How does an antibody hold a surface where acidic side chains, basic ones and small nonpolar patches lie side by side? That is the problem posed by this site on Cas2, a CRISPR-associated endoribonuclease from Methanopyrus kandleri, where a charge that suits one target residue may repel its neighbor.

Target sequence: MGVLGGPSPRLRLYVYDFKEPGGEAERRKLRELLESHGAFRLQYSTYALLAEPEVHARVLRRVVARVDFEEGDSLIVVPMCRRCLRVARWVDAEGVRGLRF

Starting antibody Fv: VH: QVQLQESGPGLVKPSQTLSLTCSFSGFSLSAFDSKVGWIRQPSGKGLEWLAYINGYDIPQYNPSLKSRLTISKDTSKNQVSLKITSVTAADTAVYFCARFVRRGVDYWGQGTLVTVSS VL: DIQMTQSTSSLSASVGDRVTITCRASQRINGELAWYQQKPGKAVKLLIYYAKYLESGVPSRFSGSGSGTDYTLTISSLQQEDFATYFCQQRKVLQLTFGQGTKLEIK

Computed backbone of the complex, before any changes:
């Protein structure tokens, strides 16, 4: 059975910032890479991915291989636990609500 | 000052493996924001990108040639090497080592001619 | 893959002329294009990146423009040292590809 040896999926947020000139090209590469692994967009420059740890590792390796970072550019990857998700809040012009995935 | 210098065999016989070495200075391939690799130019023809490798030993290859190419680096010597297997006359070209950054290919070596001939 | 076409293989002009070299991509590349200068016996030089930005140390008489699939390199007043072969190159996709080159010859 794969349950004993199989890792469980983990939610992580991928939050990025890329400077001009050239930042849009690198954002496009990162978006396409994330989406090809099943990530979905929460807001501009923020993606969520629910995947096995090995998939997250492969995504990071591909980012390092294909995306060009310069001074001031960043990608921050934030792991999210179930408790953290329960208390997470979304605030916008329509008010305050919990995050739903 | 950034410099790159190619070293190669000059003459290679068909079906053999072509080996090239690039020695570079003035920068470090220890960060992933720079890559070192190879571009070739057959006589009177255009430029063809072959491969590059970053500071984390992650290579990228021209998909049209990938099955014949191997790129590697030696960080302690500031060297990047390329092998091309099963060469033919079509592989006769000037081979350039170059640095790849976000802006483009910002530094090029002078090039080394490799001729594939019997 | 993306083919880069420079329709003019050779171009003759005089010192002082305004010269335009064109480059066309087989699909949209969204400004992810560079221009290079190659002279015999010298290292290739990066001139323009992201279609329009001038590399440090390149004379201001060089400029780039274009969008979508069509791009140009312009030399506003040609100098003796500008005769060379000029290549465009796209970086939109992994397989980096170059135009065939345009040789600029001085009359």

All structures and binding effects here come from a predictive model, not from laboratory measurement. Numbering is sequential along each chain. Antibody residues are marked heavy or light, and unmarked residues belong to Cas2. Each candidate is built on and compared with the parent, the best design so far.

## Heavy 102 and light 53

Q: What happens with heavy R102N/light Y53L?

A: The candidate scores far below the parent. Heavy Arg102, in CDR-H3, forms salt bridges with Glu70 and Asp73 and hydrogen bonds to the backbone of Lys19, Pro21 and Asp68, while light Tyr53 rests on Pro21. A short, neutral asparagine probably cannot replace that network. However, the candidate cannot be placed reliably on the target, and either mutation could contribute.

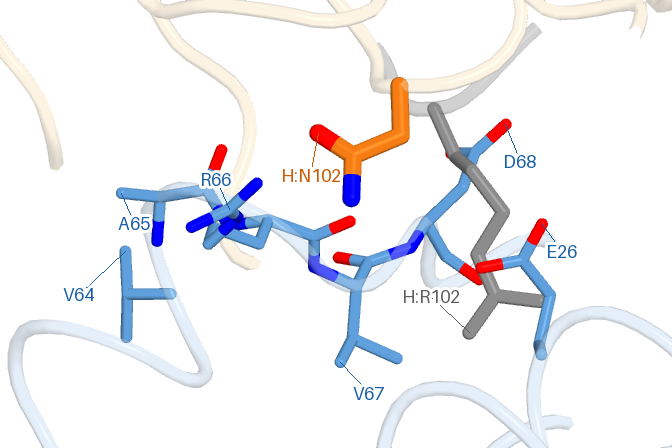
Heavy R102N near Glu26 and Val64 through Asp68, with the parent overlaid on the new pose (old side chain gray, new orange, target blue). Each close-up shows one of several predicted models, with close polar atoms joined by dashes; the description keeps to bonds found in a majority of the models.

## Heavy 56

Q: Does removing a hydroxyl with heavy Y56F matter?

A: Predicted binding is essentially unchanged, and the parent stays. Either ring lies against Val64, which suggests that this nonpolar contact has little use for the hydroxyl.

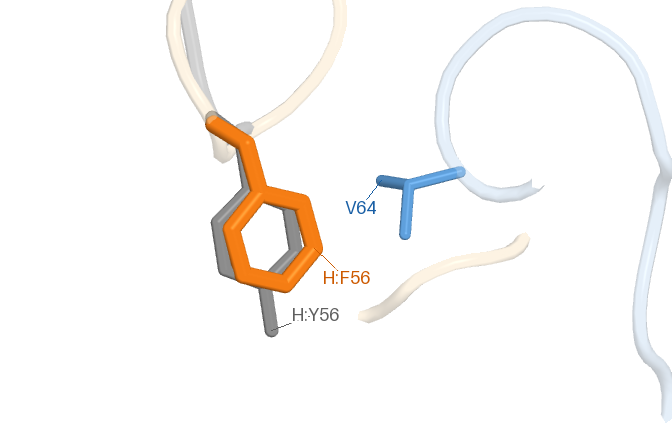
Heavy Y56F beside Val64.

## Light 91

Q: What does light R91Y do by trading a charge for a ring?

A: It scores level with the parent and is not kept. Light Arg91, in CDR-L3, pairs with Glu26 and Asp68 but also sits near the positive Lys29. Tyrosine makes no lasting target contact, so lost attraction may be partly offset by relief from repulsion.

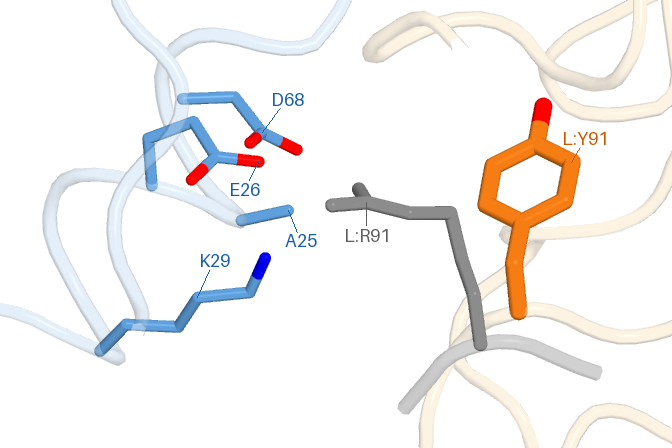
Light R91Y with Ala25, Glu26, Lys29 and Asp68.

## Light 92 and 93

Q: How does light K92H/V93D fare, further along that loop?

A: It scores slightly above the parent and replaces it. Light Lys92 lies against Arg28, one positive side chain beside another, whereas the mostly neutral histidine hydrogen bonds to it. Light 93 has no consistent target contact as valine or aspartate. Histidine looks the likelier contributor, but this pair cannot establish that.

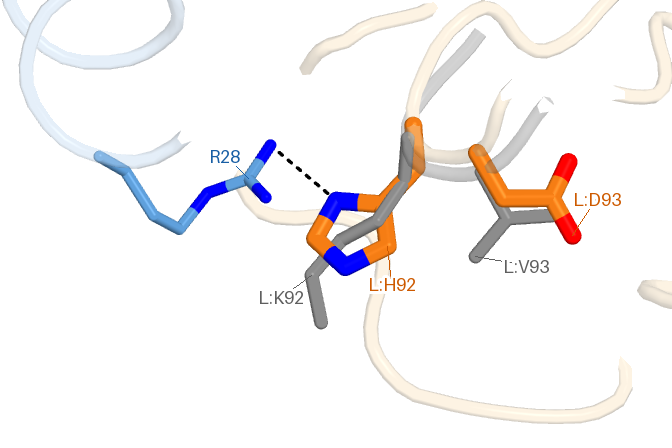
Light K92H/V93D with Arg28.

## Histidine at light 91

Q: What follows from light R91H on this new parent?

A: The mutation is predicted to weaken binding and is dropped. The salt bridge to Asp68 disappears, and histidine only grazes Lys29. Since tyrosine gives up that bridge without penalty in the earlier parent, lost charge alone does not explain the result.

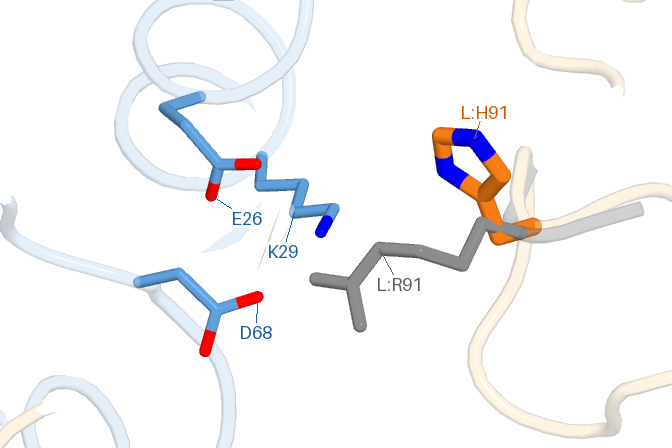
Light R91H with Glu26, Lys29 and Asp68.

## Heavy 54

Q: What if heavy N54M makes this CDR-H2 position nonpolar?

A: The candidate scores below the parent. Heavy Asn54 hydrogen bonds to the backbone of Val64, while methionine leans on Ala65 instead. Heavy Arg102 also loses its bonds to the Lys19 and Pro21 backbone. The new packing seems a poor exchange for these polar contacts.

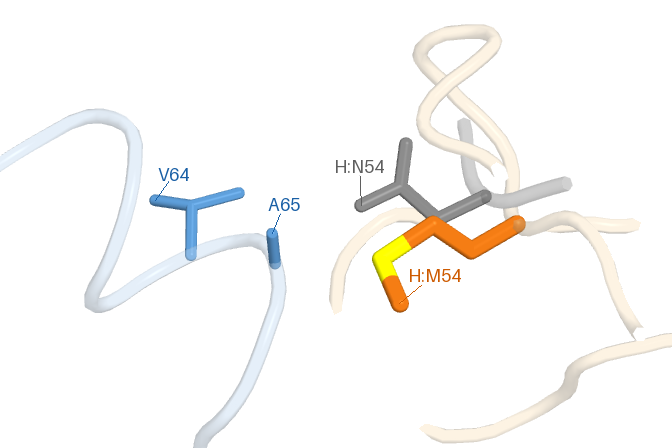
Heavy N54M beside Val64 and Ala65.

## Heavy 33 and light 50

Q: Where does heavy D33H/light Y50S land?

A: It scores below the parent. Heavy Asp33, in CDR-H1, sits against Asp68 despite their shared charge and hydrogen bonds to the backbone of Phe69. Histidine gives this up for contact with Val64. Light Tyr50 covers Pro21 and Gly22, but serine scarcely reaches Gly22. Heavy Arg102 also loses its Glu70 salt bridge, so several losses could be responsible.

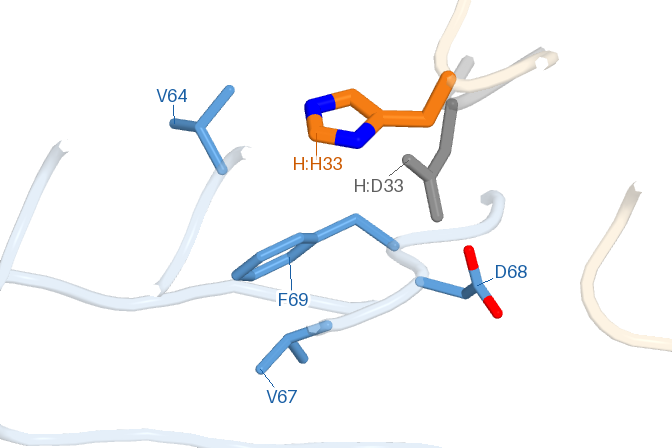
Heavy D33H with Val64, Val67, Asp68 and Phe69.

## Heavy 56 and 103

Q: What is the effect of heavy Y56A/R103H?

A: The pair is predicted to destabilize the complex slightly. Alanine keeps little of the ring's contact with Val64, while heavy 103 only brushes Glu70 before and after. Heavy Phe32 settles onto Val64 and Phe69, perhaps cushioning the loss, though the two mutations' effects cannot be separated.

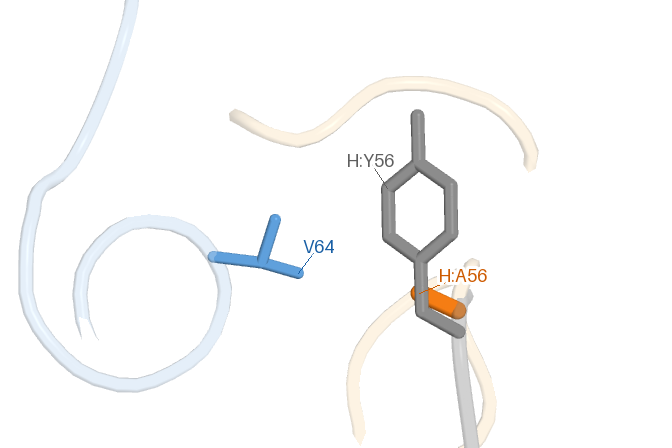
Heavy Y56A beside Val64.

## Heavy 102 and light 92

Q: How does heavy R102N/light H92Q compare?

A: It is predicted to weaken binding greatly. The mutations remove the arginine that bridges to Glu70 and Asp73 and the histidine that bonds to Arg28, and the new pose is too uncertain to interpret. Both candidates carrying heavy R102N fall far, which points to the arginine, although it is never changed alone.

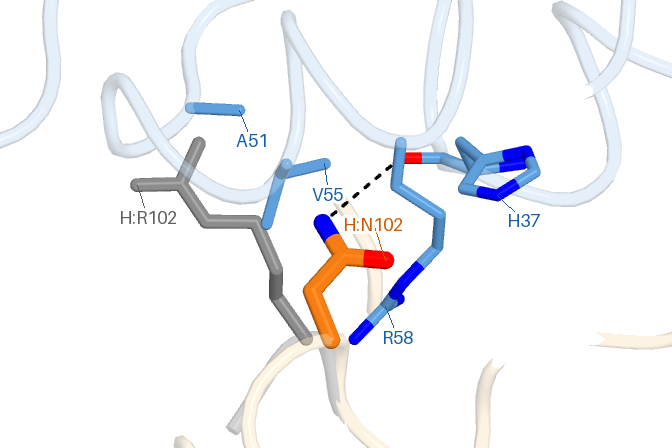
Heavy R102N with the parent overlaid on the new pose, near His37, Ala51, Val55 and Arg58.

## Light 92

Q: What happens when light H92K restores lysine while light Asp93 stays?

A: The candidate scores below the parent, so histidine remains. The hydrogen bond to Arg28 reverts to simple packing. Elsewhere, heavy Asn54 loses its bond to Val64 and heavy Arg102 its bridge to Glu70. This single mutation isolates a preference for histidine over lysine, plausibly because a neutral hydrogen-bonding partner suits an arginine better than another cation does.

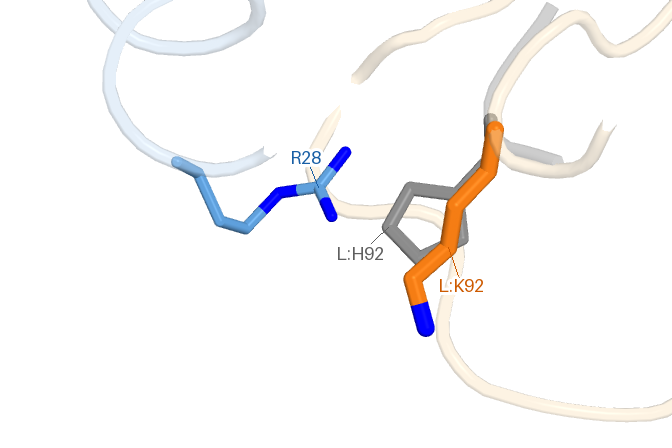
Light H92K beside Arg28.

## Heavy 36

Q: What does the larger side chain of heavy V36Y do in CDR-H1?

A: It is predicted to stabilize the complex, and this candidate becomes the parent. Neither valine nor tyrosine holds a contact with Cas2, although light His92 now also packs against Arg28. An indirect effect on loop shape is possible, but the contacts do not reveal the cause.

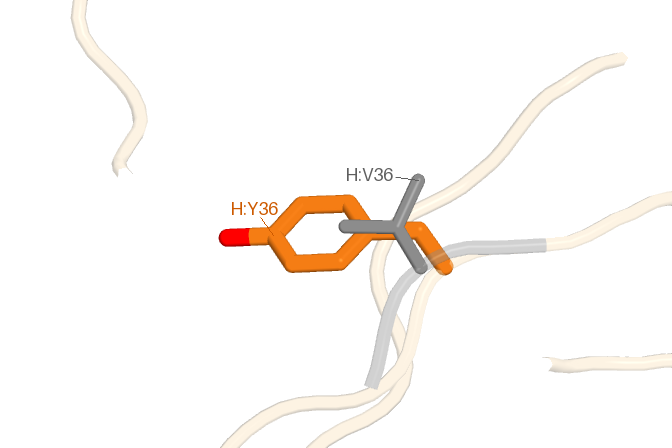
Heavy V36Y, with no target residue close enough to draw.

## Lysine at light 91

Q: Does exchanging one cation for another with light R91K make a difference?

A: The candidate scores about the same as the parent, so arginine stays. Lysine reproduces the salt bridges to Glu26 and Asp68, as well as the proximity to Lys29. Either cation appears able to serve here.

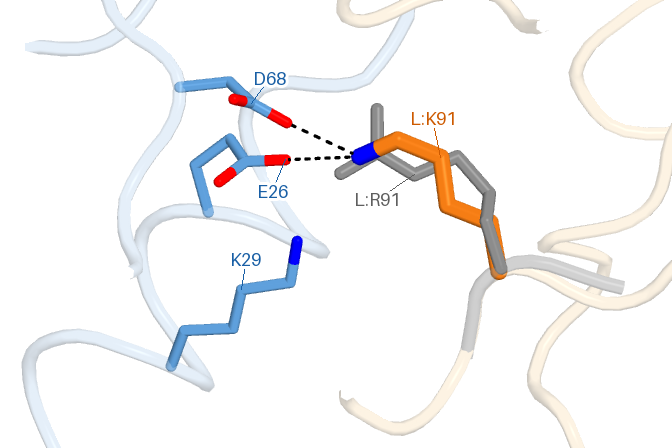
Light R91K with Glu26, Lys29 and Asp68.

## Heavy 58 and light 50

Q: What comes of adding two tryptophans with heavy I58W/light Y50W?

A: The pair is predicted to destabilize the complex severely. Heavy Ile58 touches Val64 and Ala65, whereas tryptophan touches Arg61 and Ala65. Light Trp50 keeps Pro21 and Gly22 and adds Ala25. Meanwhile, heavy Arg102 loses its bond to the Pro21 backbone and its packing against Glu26 and Asp68. One or both bulky rings may shift the antibody enough to unseat that arginine.

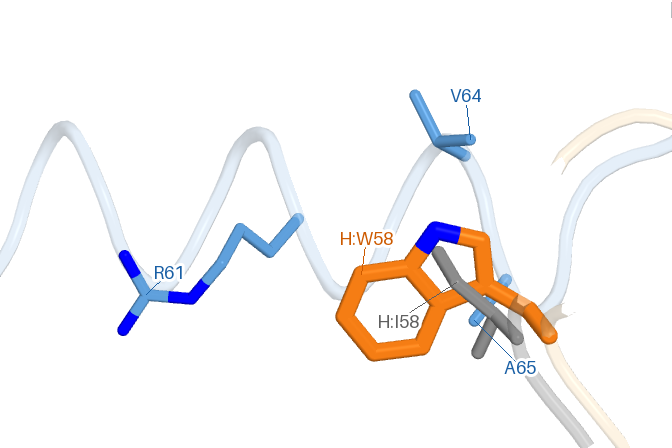
Heavy I58W with Arg61, Val64 and Ala65.

## Light 95

Q: How does the design respond to light Q95P in CDR-L3?

A: The mutation is predicted to strengthen binding and is kept. Neither residue makes a persistent target contact, so contacts offer no explanation. Proline restricts the backbone and may steady the loop that carries light Arg91 and light His92.

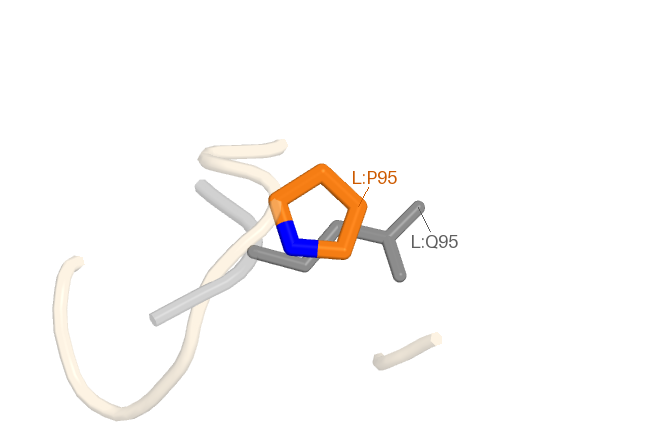
Light Q95P, with no target residue close enough to draw.

## The resulting design

The best design overall carries heavy V36Y and light K92H/V93D/Q95P. It scores far above the start, and its interface is predicted with moderate confidence.

Final sequence: VH: QVQLQESGPGLVKPSQTLSLTCSFSGFSLSAFDSKYGWIRQPSGKGLEWLAYINGYDIPQYNPSLKSRLTISKDTSKNQVSLKITSVTAADTAVYFCARFVRRGVDYWGQGTLVTVSS VL: DIQMTQSTSSLSASVGDRVTITCRASQRINGELAWYQQKPGKAVKLLIYYAKYLESGVPSRFSGSGSGTDYTLTISSLQQEDFATYFCQQRHDLPLTFGQGTKLEIK

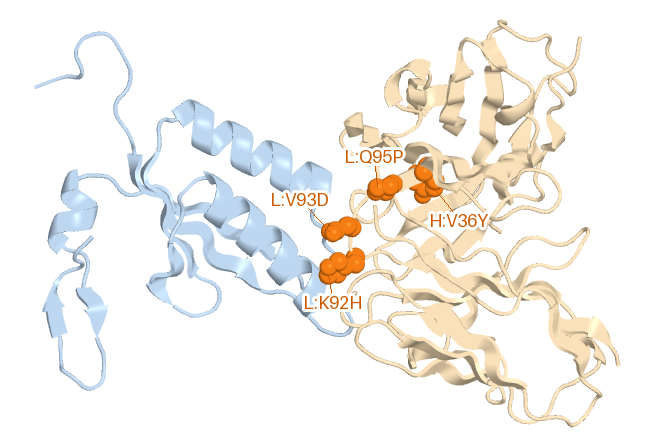
The final complex, with Cas2 pale blue, the antibody pale orange and side chains that differ from the start as orange spheres.

The predictions favor positive side chains facing the target's acidic loop: heavy Arg102 reaching Glu70, Asp73 and nearby backbone, and heavy Lys35 pairing with Asp68. At Arg28 they favor a salt bridge from light Glu32 and a hydrogen bond from light His92. Light 91, between opposing charges, accepts arginine, lysine or tyrosine, but fares worse with histidine.

Around Val64 and Ala65, the favored arrangement is a hydrogen-bonding amide at heavy 54, an aromatic ring at heavy 56 and isoleucine at heavy 58, while light Tyr50 and light Tyr53 cover Pro21. Away from direct contact, heavy Tyr36 and light Pro95 are preferred.

The predictions argue against methionine at heavy 54 and lysine at light 92. Less certainly, because the evidence comes from paired mutations, they also discourage shortening heavy Arg102, replacing heavy Asp33 while shrinking light Tyr50, and crowding heavy 58 and light 50 with tryptophan.